# Mutations in a minibinder against a Photobacterium leucine-rich repeat protein

Target sequence: MLRASFLITPLFFTCLHAYAGTDGFVYSKNPDGSENKNIIVDYIGKKKQVIIPNSVTKIGEGAFLGNDLTSITIPNSVTNIGGYAFSKNNLT

Starting binder sequence: SVTEEDLKNLPEEYQRALEAIFGPGPFAKPAKSSKRIRNNLLEILIEAVENGDEEEAYEAIAALARAQ

Here is the predicted structure of the unmutated complex.
């Protein structure tokens, strides 16, 4: 068991700041297997207020379907929105 | 969730449309799109058919085709 109090505080803060996750956006795949961050195809995040990144130009069919969202900010870069993309949410 | 039985209970015209999109056995074919999205769109289709909302049923089919 670790009992060295000198090292606990810096390691604890480092672990907290090491949380680096996505905002839950799932992007399309290019043919080479890399992500195409211009196209959102799904949302698996937990936030109910979503701000879509300015890199996005297309939102896929049903991408945000059924996520209990309360708000979504769609940037001017988005020119294509698939059917049912925001259906079954609580948007106001 | 959507089962194979749920799909077989659809009127024949909707079953033929799904076969055209996915091939025989729509649950057996792997898809590039998320399984979550496909299942949610299928639920919308089934509910539209149950409600007799033919326009929404065809819109759900079109969305399934585009998501493929």
């Amino acid at each position: 068991m670790l009992r060295a109090s000198f090292l606990i505080t810096p390691l604890f803060f480092t672990c907290l700041h090491a949380y680096a996750g996505t905002d839950g956006f799932v992007y399309s795949k290019n043919p080479d297997g890399s992500e195409n961050k211009n196209i959102i195809v799904d949302y698996i995040g937990k936030k109910k207020q979503v701000i879509i990144p300015n890199s996005v130009t297309k939102i896929g069919e049903g991408a945000f379907l059924g996520n209990d969202l309360t708000s979504i900010t769609i940037p001017n870069s988005v020119t294509n929105i698939g059917g049912y993309a925001f259906s079954k949410n609580n948007l106001t | 969730s959507v089962t194979e039985e749920d799909l077989k209970n659809l009127p024949e015209e909707y079953q033929r449309a799904l076969e055209a999109i996915f091939g025989p056995g729509p649950f057996a074919k792997p898809a590039k799109s998320s399984k979550r999205i496909r299942n949610n769109l299928l639920e919308i289709l089934i509910e539209a058919v149950e409600n007799g909302d033919e326009e929404e049923a065809y819109e759900a089919i079109a969305a399934l085709a585009r998501a493929q």

The target is a leucine-rich repeat protein from Photobacterium, or possibly one domain of it, and the binder is a 68-residue minibinder. The site on the target comprises the strand residues Val41, Asp42 and Tyr43 and the loop residues Ile44, Glu61, Gly62, Leu65, Asn67, Gly83, Tyr84 and Lys88, a mixture of nonpolar surface and polar or charged groups. The binder faces it with helices 3 and 4 and the loop preceding helix 3.

All structures and binding outcomes described here are computed predictions, not measurements. Each trial mutates the parent sequence, meaning the best design up to that point, and is compared with it.

## Helix 4 beside target Glu61 and Tyr84

Trial 1 assesses the Glu59→His variant, and its predicted binding is on par with that of the parent sequence. Binder Glu59 lies against target Tyr84, and histidine does the same, while the neighboring binder Ala60 also comes into contact with the ring. The negative charge at position 59 therefore appears dispensable. The mutation is not carried forward.

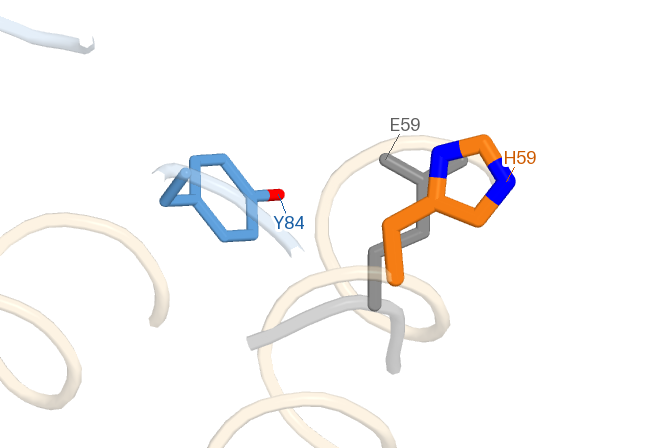
Glu59→His beside target Tyr84, with the old side chain in gray, the new one in orange and the target in blue. The close-ups each come from a single predicted structure, whose polar contacts are dashed; a bond that most other predictions lack is treated as absent in the text.

In trial 2, with Ala67→Tyr in place, predicted binding falls. Binder Ala67 rests against target Glu61, whereas the tyrosine variant cannot be placed reliably on the target. A plausible inference is that a space suited to a methyl group cannot accommodate an aromatic ring. Ala67 stays.

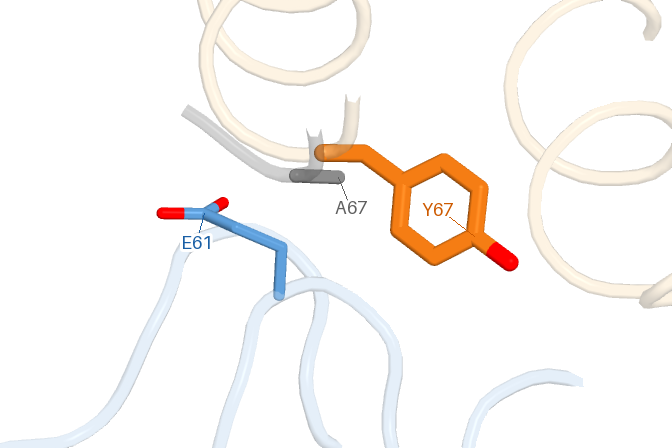
Ala67→Tyr, shown with target Glu61.

Trial 3 concerns the Arg66→Met variant, and the predicted verdict is an equivalent binder. Binder Arg66 both lies along target Glu61 and forms a salt bridge with it. Methionine preserves the packing without the charge, which suggests that a long, flexible side chain can suffice here. The parent sequence keeps Arg66.

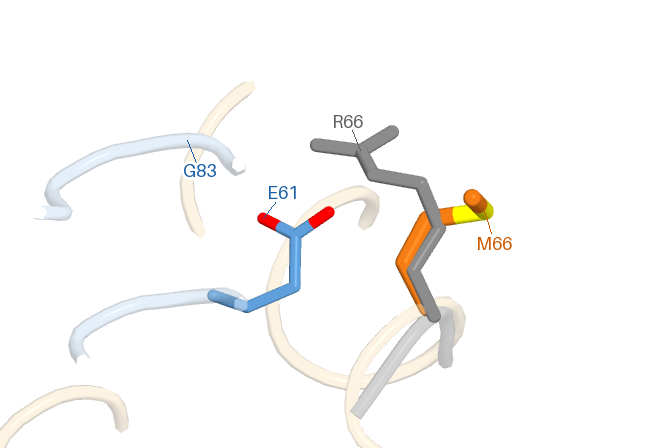
Arg66→Met, shown with target Glu61 and Gly83.

In trial 4, introducing Ala63→Ser into the binder raises its predicted affinity for the target. The alanine contacts target Tyr84, and serine retains that contact while adding a hydrogen bond to target Glu61. The hydroxyl probably helps by offering the carboxylate a donor at very little cost in bulk. Ser63 enters the parent sequence.

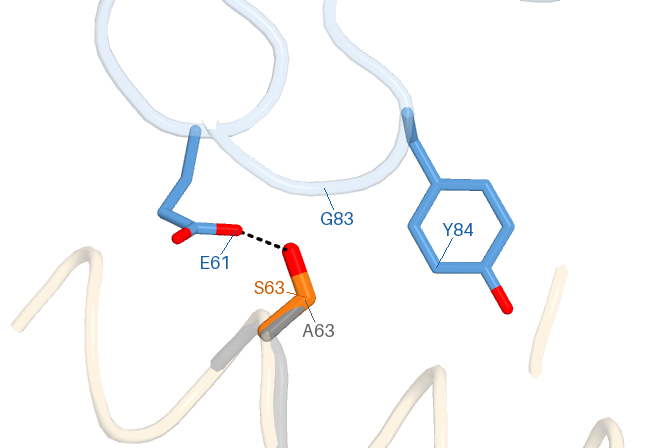
Ala63→Ser, shown with target Glu61, Gly83 and Tyr84.

## Helix 3 beside target Asp42 and Leu65

Trial 5 sets Arg36→Ser against the parent sequence: predicted binding is far weaker. Binder Arg36 forms a salt bridge with target Asp42 and hydrogen bonds to the backbone of target Ala63 and Leu65. With serine, no dependable bound arrangement emerges. Serine is uncharged and much shorter, so it presumably cannot replace a guanidinium group that engages an acid and the main chain together. Arg36 is retained.

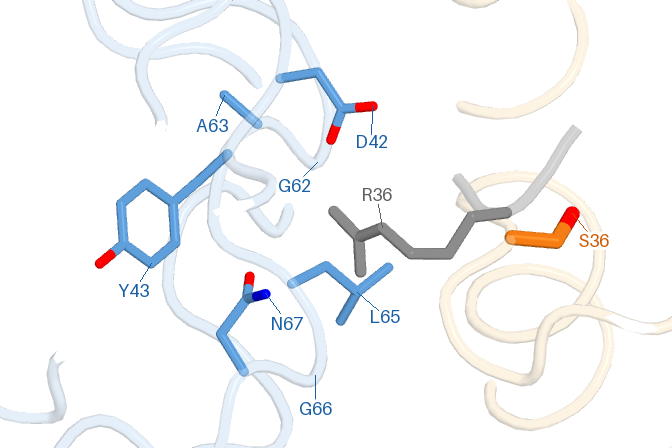
Arg36→Ser, with target residues including Asp42, Ala63 and Leu65.

Once Leu41→Asn is introduced in trial 6, the modelled interaction between binder and target weakens greatly. Binder Leu41 touches both Leu65 and Tyr84 of the target, and the position of the asparagine variant on the target is uncertain. The two side chains are broadly similar in size, so the likely problem is polarity: an amide gives up water on burial and gains little from nonpolar neighbors. Leu41 stays.

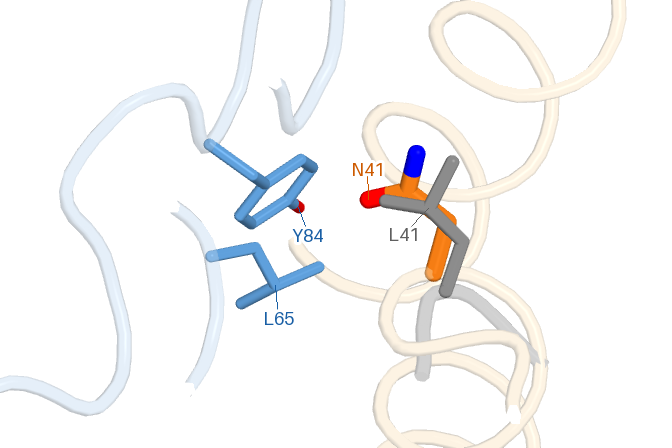
Leu41→Asn, superimposed on the parent's pose, with target Leu65 and Tyr84.

## The charged positions of helix 4

Trial 7 assesses the Glu59→Lys variant, and its predicted binding is stronger than that of the parent sequence. In this parent, binder Glu59 only grazes target Tyr84. Lysine settles against the ring, and binder Ala60 gains a contact with it too. Histidine made the same contacts without benefit in the earlier parent, so these alone do not explain the gain. Lysine's long aliphatic stem or its positive charge may suit the aromatic ring better. Lys59 is carried forward with Ser63.

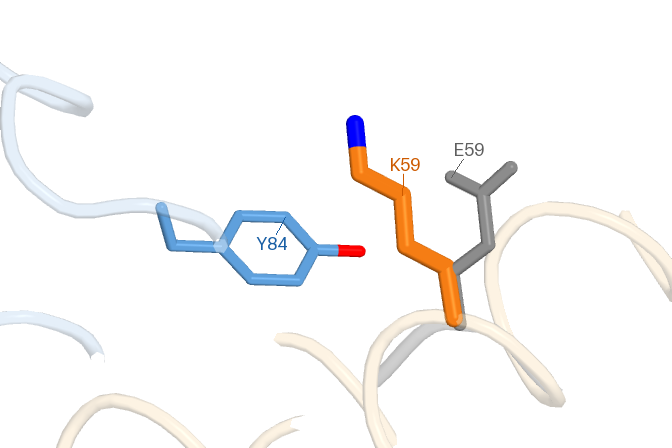
Glu59→Lys, shown with target Tyr84.

In trial 8, with Arg66→Tyr in place, computed binding falls. Tyrosine still touches target Glu61, but the salt bridge made by binder Arg66 is gone. Methionine gave up that bridge at no evident cost, albeit in an earlier parent, so the lost charge may not be the whole cause. The rigid ring may fit this position less well than a flexible chain. The mutation is dropped.

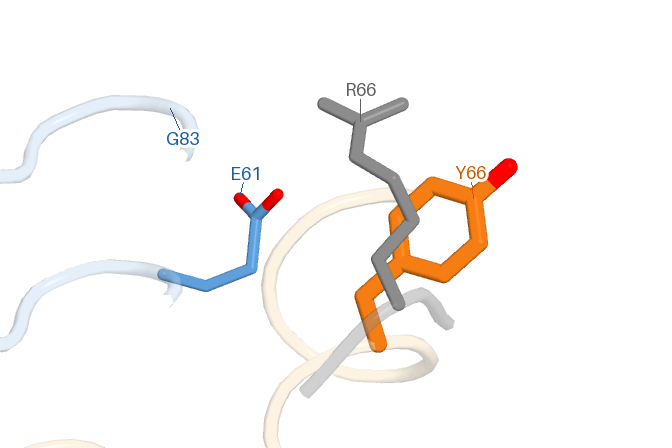
Arg66→Tyr, shown with target Glu61 and Gly83.

Trial 9 concerns the Arg66→Glu variant, and the predicted verdict is an impaired binder. The new side chain remains in contact with target Glu61, but the salt bridge gives way to two negative charges close together. Since neutral methionine is tolerated, repulsion is a likelier explanation than the mere absence of attraction. Arg66 again stays.

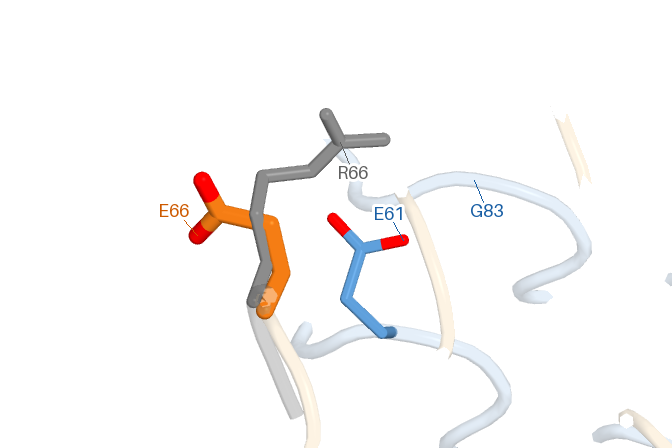
Arg66→Glu, shown with target Glu61 and Gly83.

In trial 10, introducing Glu56→Ile into the binder sharply lowers its predicted affinity. In the parent, binder Glu56 lies against target Tyr84 and hydrogen bonds to it through both side chain and backbone. The isoleucine variant has no trustworthy placement on the target. Its side chain cannot form a hydrogen bond, and its branching near the main chain may also disturb the fit around the tyrosine. Glu56 is retained.

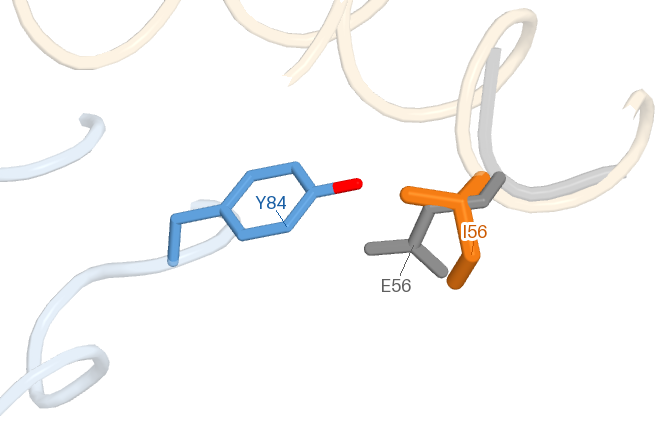
Glu56→Ile, superimposed on the parent's pose, with target Tyr84.

## Helix 3 and the preceding loop

Trial 11 sets Ile37→Leu against the parent sequence: predicted binding is weaker. Binder Ile37 sits against target Asp42 and Gly62, whereas leucine keeps only the Gly62 contact. Because the two residues are isomers, the result points to shape, and branching at the β-carbon may be what holds the side chain against Asp42. Leucine is not adopted.

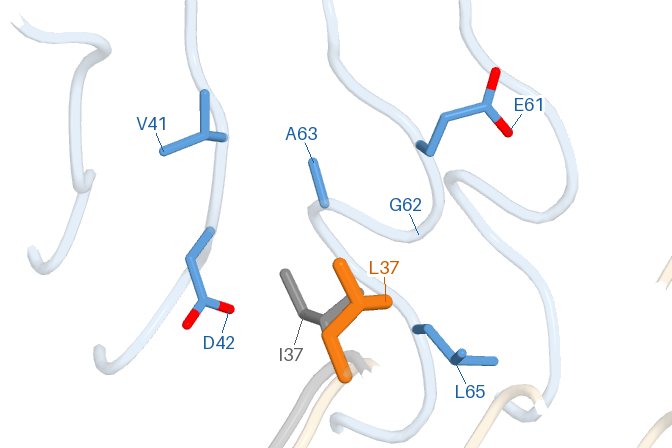
Ile37→Leu, with target residues including Asp42 and Gly62.

Once Arg36→Met is introduced in trial 12, the modelled interaction weakens severely. In this parent, binder Arg36 pairs with target Asp42 and donates a hydrogen bond to the backbone of target Leu65. The methionine variant yields no reliable complex. Methionine has much of arginine's length but neither its charge nor its donors, so reach alone seems insufficient here, in contrast to binder position 66. Arg36 stays.

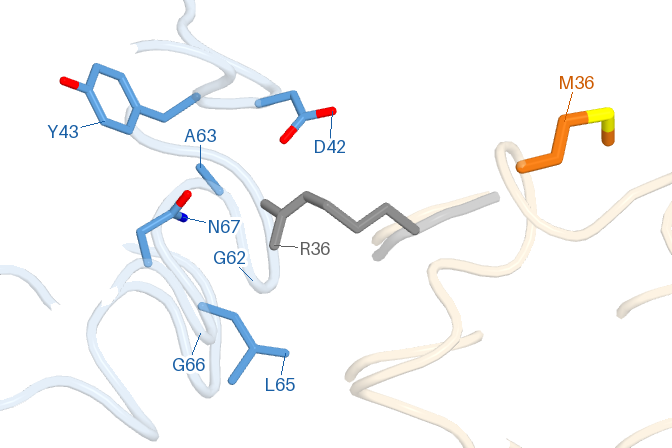
Arg36→Met, superimposed on the parent's pose, with target residues including Asp42, Tyr43 and Leu65.

Trial 13 assesses the Ile44→Leu variant, and its predicted binding is weaker than that of the parent sequence. At binder position 44, both side chains contact target Leu65, Tyr84 and Lys88, and in the variant binder Arg36 even gains a hydrogen bond to the backbone of target Tyr43. The contacts do not account for the loss, although a subtle difference in fit is possible. The binder keeps Ile44.

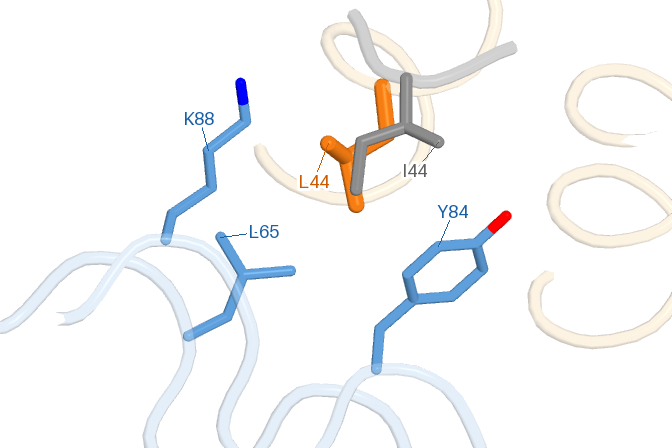
Ile44→Leu, shown with target Leu65, Tyr84 and Lys88.

In trial 14, with Ser34→Pro and Ile37→Val both in place, predicted binding rises. Binder Ser34, in the loop, makes only marginal contact with target Asp42, whereas proline rests against target Val41 and Asp42. Valine, β-branched like isoleucine, preserves the contacts with target Asp42 and Gly62. Elsewhere, binder Arg36 moves its backbone hydrogen bond from target Leu65 to Tyr43, and binder Leu41 loses contact with target Leu65.

Proline may add nonpolar contact and stiffen the loop, and the smaller valine may permit a closer fit. Neither mutation is tested alone, so the gain belongs to the pair, and both are carried forward.

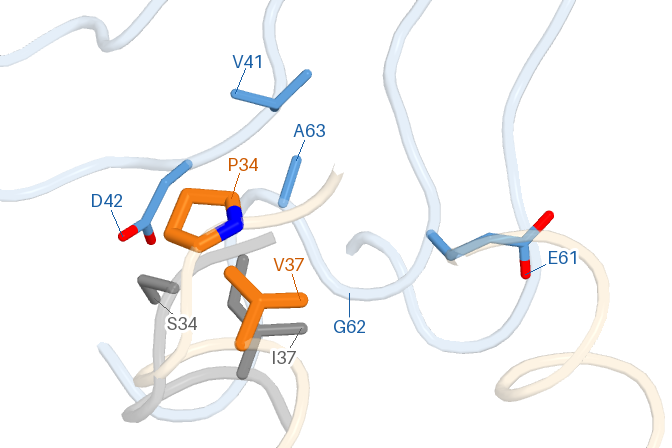
Ser34→Pro and Ile37→Val, with target residues including Val41, Asp42 and Gly62.

Trial 15 concerns the Arg36→His variant, and the predicted verdict is an impaired binder. Histidine touches target Asp42 and hydrogen bonds to it, but lacks arginine's salt bridge and its bond to the backbone of target Tyr43. A shorter, mostly neutral donor appears to be only a partial substitute. Arg36 is retained.

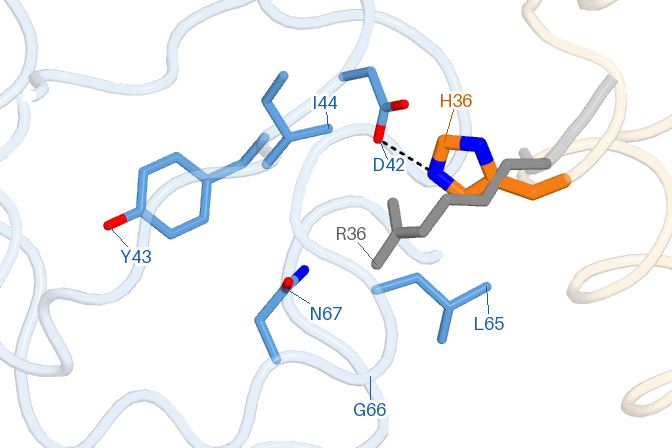
Arg36→His, with target residues including Asp42 and Tyr43.

In trial 16, introducing Asn39→Gln into the binder raises its predicted affinity. Neither residue at this helix 3 position makes a persistent contact with the target, so the contacts offer no explanation. Glutamine generally favors helices more than asparagine does, and it might steady the segment bearing binder Arg36 and Asn40. Gln39 is carried forward.

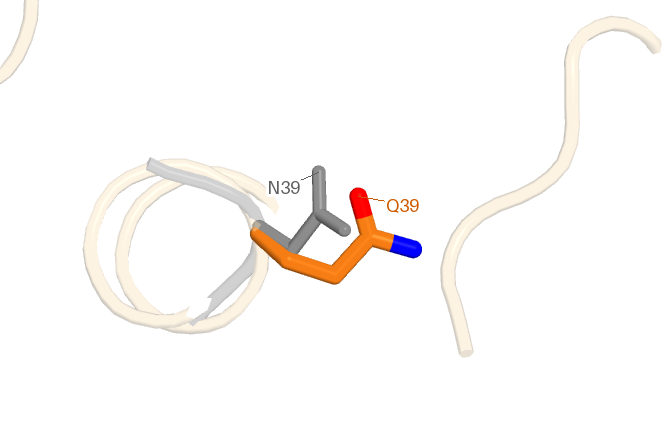
Asn39→Gln, with no target residue near enough to be drawn.

## The interface as a whole

Sequence of the best design overall: SVTEEDLKNLPEEYQRALEAIFGPGPFAKPAKSPKRVRQNLLEILIEAVENGDEEEAYKAIASLARAQ

This design carries Ser34→Pro, Ile37→Val, Asn39→Gln, Glu59→Lys and Ala63→Ser. It is predicted to bind far better than the starting sequence, and its interface is modelled with confidence.

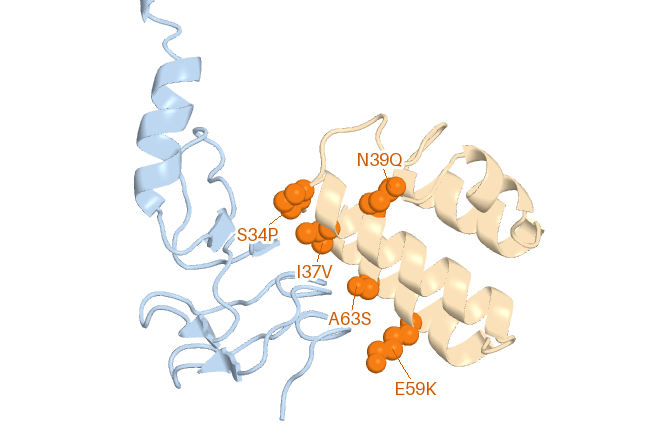
The final complex, with the target in pale blue, the binder in pale orange and the side chains that differ from the start as orange spheres.

On helix 3, the predictions favor arginine at binder position 36, where it reaches both target Asp42 and the target backbone. They also favor hydrophobic side chains of particular shapes: leucine at 41 against target Tyr84, isoleucine at 44 against target Leu65 and Tyr84, and a β-branched residue at 37, with valine doing well in combination with proline at loop position 34. Glutamine is preferred to asparagine at 39, outside the contact surface. Binder Asn40 touches target Leu65 and binder Glu47 pairs with target Lys88, but neither position is tested.

On helix 4, the predictions favor surrounding target Tyr84 with a hydrogen-bonding glutamate at binder position 56, lysine at 59 and serine at 63, alongside the untested Ala60. Target Glu61 is best served by that serine's hydroxyl, a flexible arginine or methionine at 66 and a small residue at 67.

The changes expected to cost most are serine or methionine at binder position 36, a polar amide at 41 and isoleucine at 56. The predictions also disfavor histidine at 36, tyrosine at 66 or 67, an acid at 66 facing target Glu61, and the seemingly conservative exchange of isoleucine for leucine at 37 or 44.